Engineer: The site on the toxin Y4kP, from Alphaproteobacteria, mixes greasy helical side chains with acidic ones. How does a nanobody cover the first without stranding the second away from water?

The target sequence, possibly a single domain, is: MDEIIWLDEALQDLDDIGSYIALDNVVAAEQVVRRIVEAVALLAWHPKIGRLTADEDTRRLVISGTPYIAFYRLRERIEILAIFHASRKWPEHL

The starting nanobody is: QVQLVETGGGLVQPGGSLRLSCTASGFTFSSKGMTWYRQAPGKQRELVAVILSRGYPTNYTDSVRGRFTISRDNTKNMVYLQMNSLKPEDTAVYYCNVFRSDSWGQGTQVTVSS

Predicted complex (target, then binder):
């Protein structure tokens, strides 16, 4: 079981996600943030479950039940690099 | 208006412990992440620890990881830093701050010396 380290940019992303959702629904914000943190915590047991990206160093983990993806890499510890929305465009208006 | 008041600093011997407290007001504390920074004489202010609004996740600079613990009490609008196994290089003025903000209090002096 490897230690999980949240890098500063990932903490910023999670803070932004929680704040954004809470503007409309504080309970939903709590549920989404918890789901992201719980999914990331499972990487300690299954560090290679995320799919390798094109750079062959960074992995992506789809956070089940949310539209978010965690990006991470394996070093001495599991480093959480970013949490992005699954879409590179804002698809709600396409 | 954001107000941050740090307390709990003092003189302690190497290997000792201190608990810093920060009382926050002027904003919705439970909706904001919080940080501890420190500034030693002649050095730039450096990040020590981060805690998000729900009390998790947390992160630490490598020099304090495993020795310091950040925590918060959203019912009291307080954030804490438990500092264990203190070393002379931990000597600094410690500041709390709102995560990703420039709102600074006066800080509290921590001195680790024989």
């Amino acid at each position: 079981m490897d230690e999980i380290i949240w890098l500063d940019e990932a903490l910023q992303d999670l803070d932004d996600i929680g704040s954004y959702i809470a503007l409309d629904n504080v309970v939903a914000a709590e549920q989404v943030v918890r789901r992201i943190v719980e999914a990331v915590a499972l990487l300690a047991w299954h560090p290679k479950i995320g799919r390798l990206t094109a750079d062959e160093d960074t992995r992506r983990l789809v956070i089940s039940g949310t539209p978010y993806i965690a990006f991470y890499r394996l070093r001495e510890r599991i480093e959480i690099l970013a949490i992005f929305h699954a879409s590179r465009k804002w698809p709600e208006h396409l | 208006q954001v107000q941050l008041v740090e307390t709990g600093g003092g003189l302690v011997q190497p290997g000792g412990s201190l608990r810093l407290s920060c009382t926050a007001s002027g904003f919705t504390f439970s909706s904001k992440g919080m940080t501890w920074y420190r500034q030693a004489p002649g050095k730039q202010r450096e990040l020590v620890a981060v805690i998000l609004s729900r009390g998790y996740p947390t992160n630490y600079t490598d020099s304090v990881r495993g020795r310091f613990t950040i925590s918060r009490d959203n019912t009291k609008n307080m954030v804490y830093l438990q500092m264990n196994s203190l070393k002379p290089e931990d000597t600094a003025v410690y500041y709390c701050n709102v995560f990703r903000s420039d709102s600074w209090g006066q800080g509290t002096q921590v001195t680790v010396s024989s």

Analyst: All structures and binding changes here are computed, with none measured. Numbering runs sequentially along each chain, without an antibody scheme. Initially, the binder's CDR2 loop covers target Leu11, Leu14, Val33 and Val37, while its CDR3 reaches Gln12, Asp15 and Asp16.

Engineer: What do Y56R and P57V do in CDR2?

Analyst: Their predicted effect is strongly negative. Binder Tyr56 rested on target Val37, and Pro57 on Trp6, Leu11 and Leu14; now no reliable pose emerges. Charge beside a greasy patch may be responsible, but the edits aren't separated.

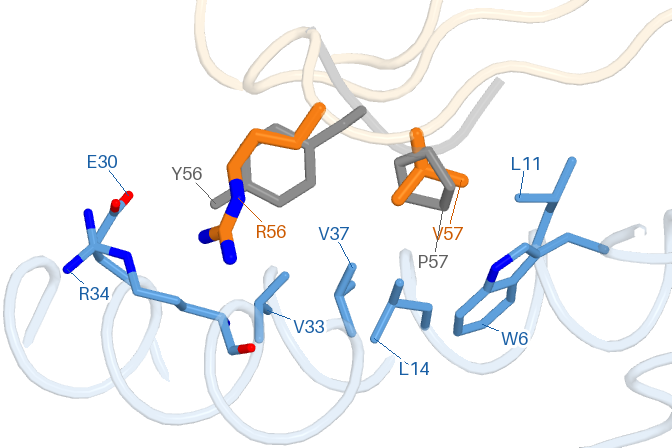
Y56R and P57V near target Trp6, Leu11, Leu14 and Val37, with old side chains gray, new ones orange and target residues blue. Dashes in these pictures mark polar contacts in a single prediction; the description keeps to bonds found in a majority of the models.

Engineer: Back on the starting design, what about L52R with F99N?

Analyst: The pair is predicted to be severely damaging. Binder Leu52 and Phe99 both covered target Leu11, and the variant has no convincing placement. Polar replacements probably shield that leucine poorly.

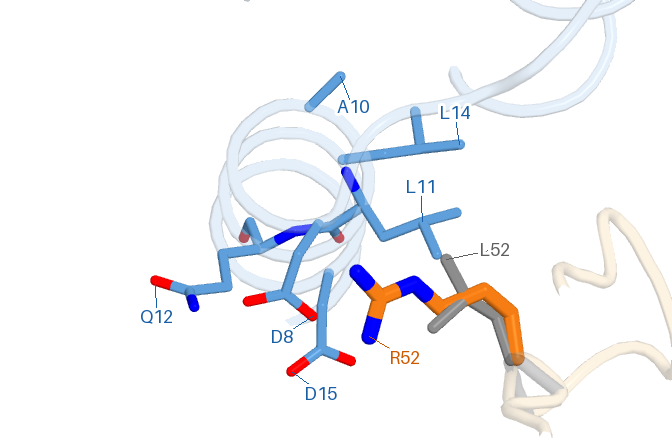
L52R beside target Leu11, Leu14 and Asp15.

Engineer: And R54W with P57V?

Analyst: The predicted effect is positive, making this the best design so far. Binder Arg54 formed a salt bridge with target Glu30. In a shifted pose, Trp54 spreads across Gly18, Ser19, Ala29, Glu30 and Val33 and hydrogen-bonds to Asp15, as do binder Gly33 and Ser53. Val57 lacks proline's steady contacts. The broad indole plausibly helps, though neither edit appears alone.

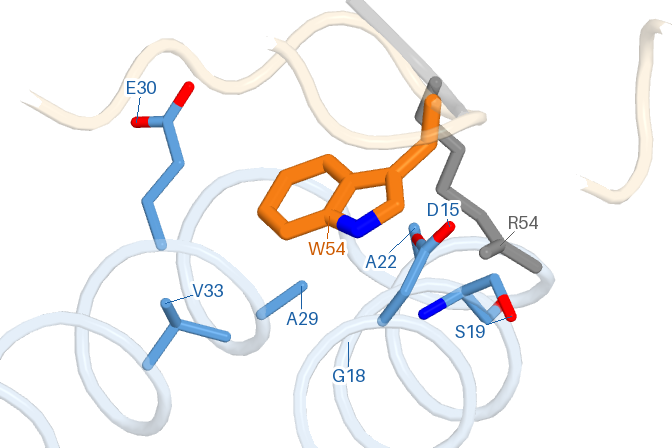
R54W among target Asp15, Gly18, Glu30 and Val33.

Engineer: Building on that, how do G33V in CDR1 and S53D in CDR2 fare?

Analyst: They are predicted to be highly damaging. Both original residues hydrogen-bonded to target Asp15, and the variant finds no dependable pose. Aspartate could repel that acid, or valine could crowd it.

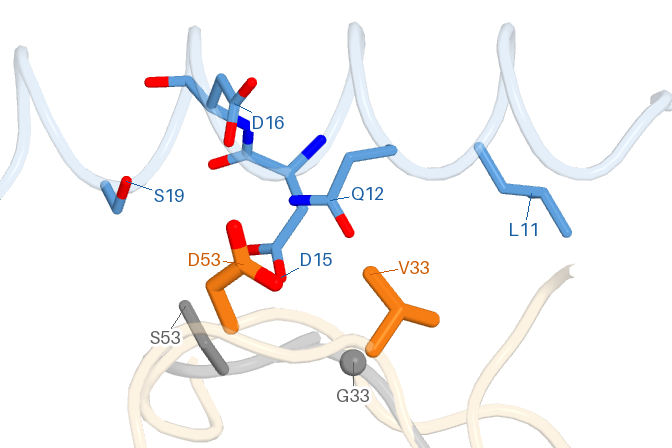
G33V and S53D near target Asp15 and Asp16.

Engineer: What about S53Y with Y56F?

Analyst: This round's predicted effect is negative. Binder Tyr53 bonds to the backbone of target Gly18 instead of Asp15, and position 56 moves from Glu30 and Val33 to Val33 and Arg34. Binder Gly33 and Trp54 also lose their bonds to Asp15, perhaps outweighing gains elsewhere.

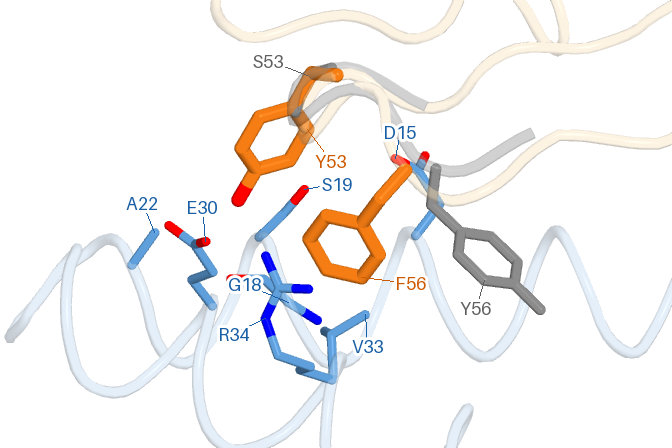
S53Y and Y56F with target Asp15, Gly18, Val33 and Arg34.

Engineer: Suppose G33K comes with R100Y, in CDR3?

Analyst: The predicted effect is heavily negative, with no trustworthy pose. Binder Gly33 bonded to target Asp15 through its backbone, while Arg100 paired with Glu9 and contacted Asp8 and Gln12. Crowding or the lost salt bridge could each explain it.

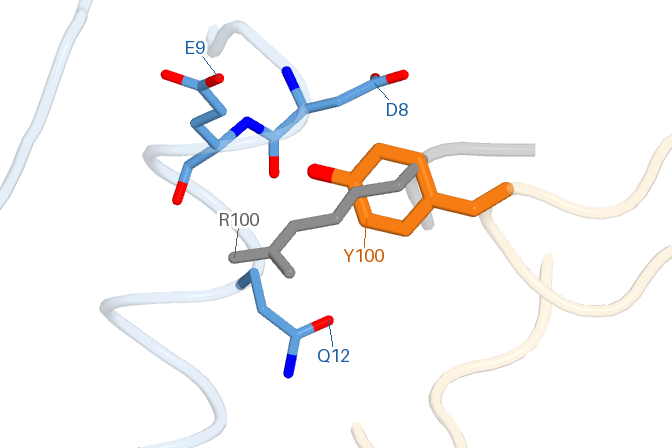
R100Y beside target Asp8, Glu9 and Gln12.

Engineer: What does Y56F do alone?

Analyst: It is predicted to be very damaging. The ring keeps target Glu30 and Val33 and adds Arg34, but the pose shifts, breaking hydrogen bonds to Asp15 despite new packing on Leu14. Local contacts don't explain why removing a hydroxyl costs so much.

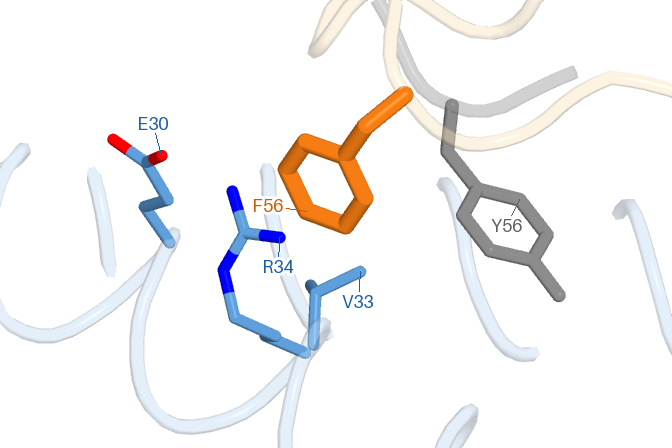
Y56F against target Glu30, Val33 and Arg34.

Engineer: And Y56F with its neighbor edit, G55D?

Analyst: The predicted effect is strongly positive, and both edits enter the best design so far. Binder Phe56 again meets target Glu30, Val33 and Arg34, Leu52 and Val57 gain Leu14, and Gly33 and Ser53 release Asp15. Since the previous round differs only at position 55, G55D makes the difference in this background. Neither glycine nor aspartate there steadily touches the target, so I can only infer an influence on loop shape.

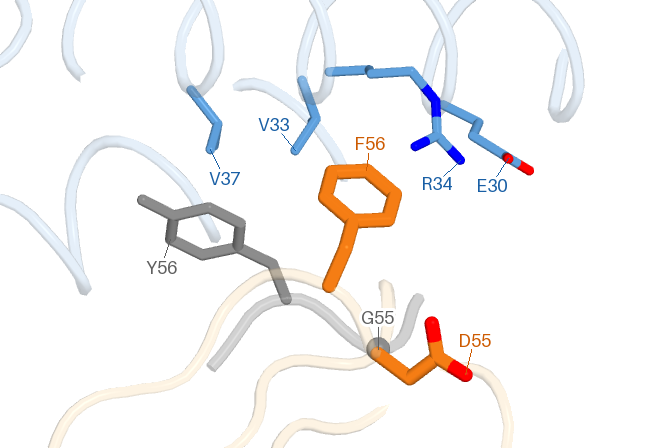
G55D and Y56F near target Glu30, Val33, Arg34 and Val37.

Engineer: From there, what happens with V50I and F56H?

Analyst: Together they are predicted to be badly damaging. Binder Val50 touched target Leu11, and Phe56 lay against the helix bearing Val33; the variant has no credible docking. Extra bulk at 50 or a more polar ring at 56 might be the cause.

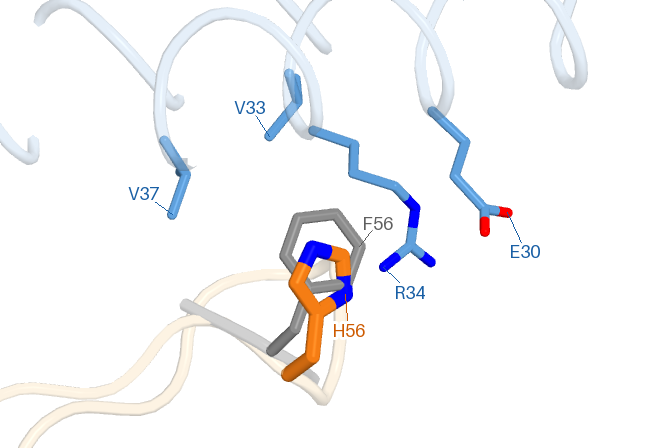
F56H facing target Glu30, Val33 and Arg34.

Engineer: How about F99Y in CDR3?

Analyst: It is predicted to be advantageous and joins the best design so far. Binder Tyr99 keeps phenylalanine's packing on target Leu11 and Asp15 but leaves Gln12, while binder Leu52 replaces Asn59 against Leu11. The hydroxyl has no evident partner, so better coverage of that leucine is a tentative explanation.

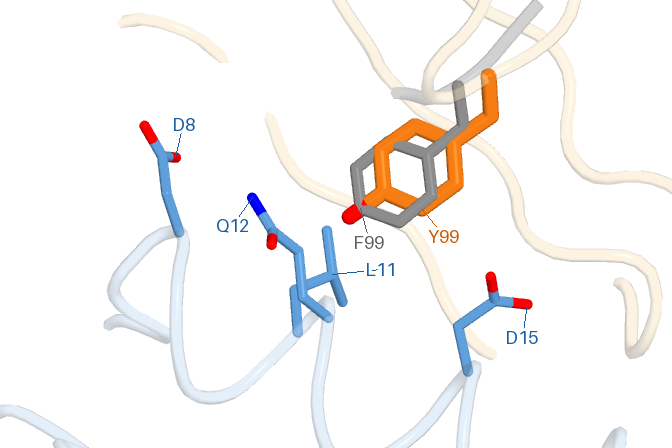
F99Y beside target Leu11, Gln12 and Asp15.

Engineer: With that retained, what does V57Y do?

Analyst: Its predicted effect is sharply negative. Binder Val57 sat on target Leu14, and tyrosine yields no settled pose. The space probably accommodates compact residues, like valine or the original proline, better than a large ring.

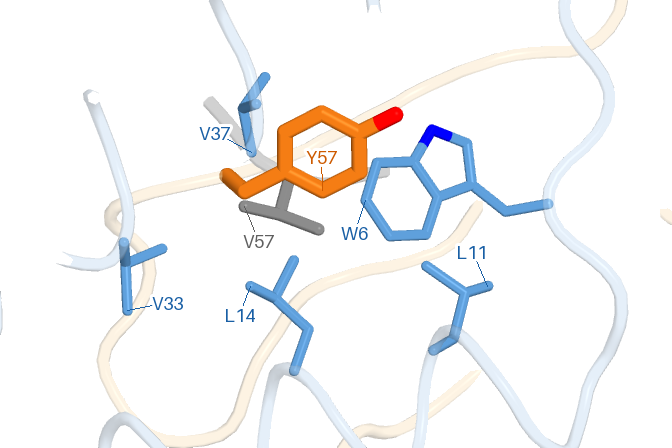
V57Y near target Trp6, Leu11 and Leu14.

Engineer: And N59K, further along CDR2?

Analyst: It is predicted to be tolerated, with essentially no change, so Asn59 stays. Lysine preserves the hydrogen bond to target Trp6's backbone, adding a salt bridge with Asp8 and packing on Leu11. The cost of ordering and dehydrating a flexible, charged chain may cancel those gains.

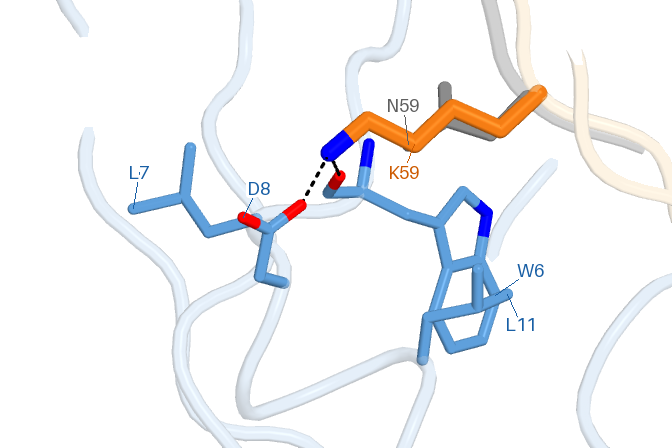
N59K with target Trp6, Asp8 and Leu11.

Engineer: What about L52I?

Analyst: The predicted effect is large and negative. Isoleucine keeps target Leu14 and Asp15 but loses Leu11. Binder Arg100 also trades its Asp15 salt bridge for one with Asp8. Branching nearer the backbone seems to spoil the fit, despite equal size.

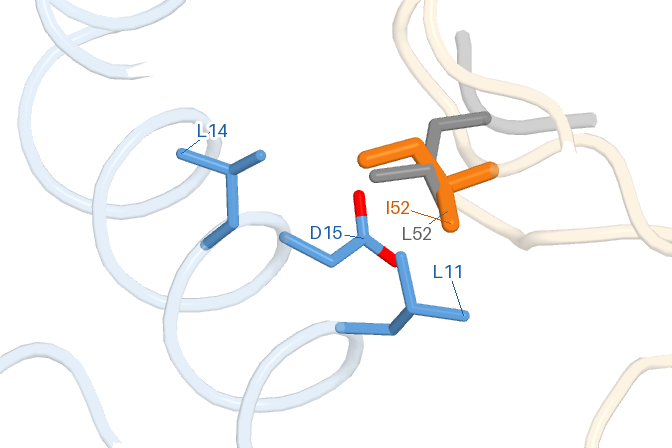
L52I against target Leu11, Leu14 and Asp15.

Engineer: How do L52Q and F56S compare with the best design so far?

Analyst: They are predicted to be far more than mildly damaging: the penalty is large, and no clear pose remains. Binder Leu52 covered target Leu11 and Leu14, and Phe56 covered Val33. Polar substitutes presumably leave both patches poorly matched.

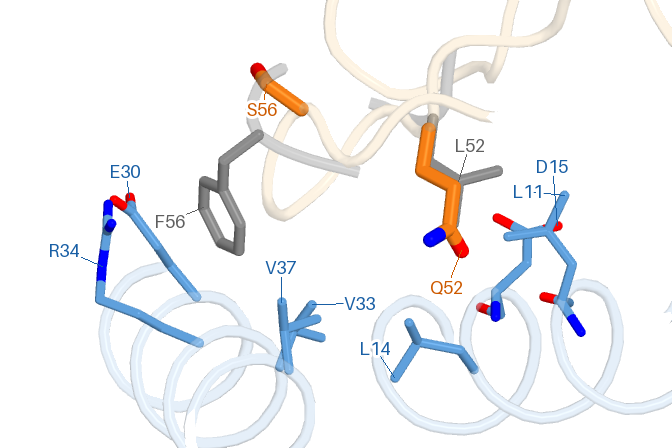
L52Q and F56S near target Leu11, Leu14, Val33 and Arg34.

Engineer: What does Y99D bring?

Analyst: A strongly negative predicted effect. The ring on target Leu11 and Asp15 gives way to an acid close to Asp15. The pose shifts, and binder Val50 and Leu52 lose Leu11 too. Repulsion and lost packing probably compound each other.

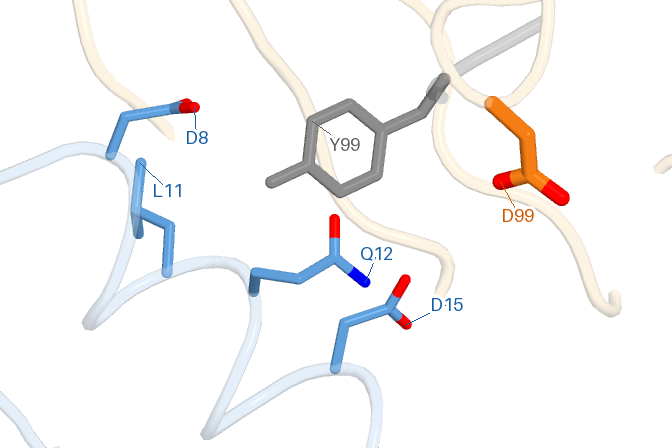
Y99D beside target Asp8, Leu11 and Asp15.

Engineer: And N59E with Y99E?

Analyst: That combination is predicted to be deeply damaging, leaving the pose uncertain. Binder Asn59 bonded to target Trp6's backbone, and Tyr99 covered Leu11 and Asp15. Both glutamates would face an acidic surface, which fits the Y99D result without isolating either edit.

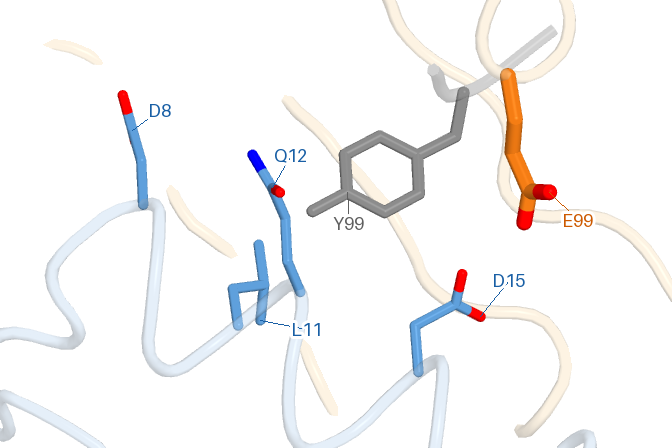
Y99E near target Asp8, Leu11 and Asp15.

Engineer: What about L52I with R100A?

Analyst: The predicted effect is severely negative, without a reliable pose. Binder Leu52 spanned target Leu11, Leu14 and Asp15, while Arg100 held Gln12 and formed salt bridges with Asp15 and Asp16. Alanine cannot supply those bridges, but L52I is already costly alone, so its share is unclear.

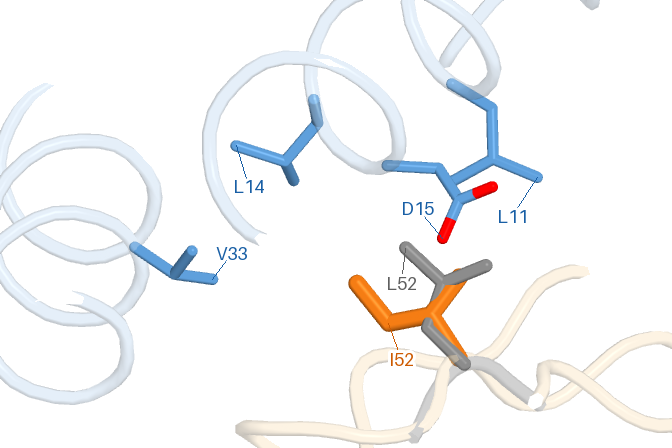
L52I near target Leu11, Leu14 and Asp15.

Engineer: Which design comes out best overall?

Analyst: The one carrying R54W, G55D, Y56F, P57V and F99Y. It is predicted to bind far better than the start, with a confidently modelled interface.

Its sequence is: QVQLVETGGGLVQPGGSLRLSCTASGFTFSSKGMTWYRQAPGKQRELVAVILSWDFVTNYTDSVRGRFTISRDNTKNMVYLQMNSLKPEDTAVYYCNVYRSDSWGQGTQVTVSS

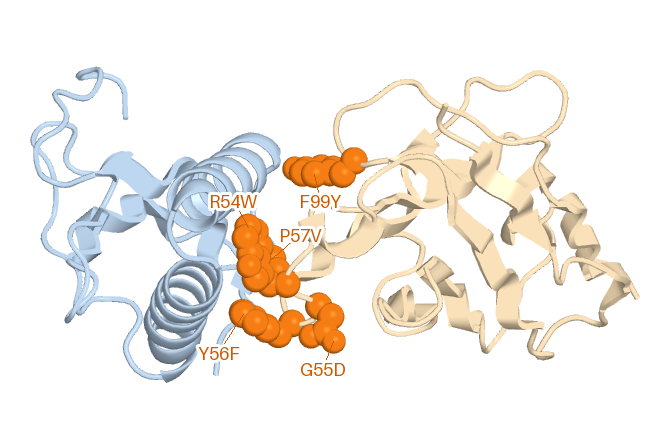
The whole final complex, with the target pale blue, the binder pale orange and side chains differing from the start as orange spheres.

Engineer: So what does this target want from a binder?

Analyst: The predictions favor close hydrophobic coverage of target Leu11 and Leu14, supplied by binder Val50, Leu52, a compact Val57 and an aromatic at 99, preferably tyrosine. They favor Trp54 and Phe56 over target Val33 and its neighbors, with Phe56 paying off only alongside Asp55.

Around that core, binder Arg100 complements target Asp15 and Asp16, and either asparagine or lysine at 59 bonds to Trp6's backbone. Framework Asp62 and Arg65 pair with target Arg77 and Glu3, though their importance is untested.

The predictions argue against isoleucine at 52, a large ring at 57 and acid at 99. Paired edits also suggest avoiding polar residues at 52 and 56 and added bulk at 33. Extra contacts alone don't ensure a predicted gain, so each edit needs judging with its neighbors and the resulting pose.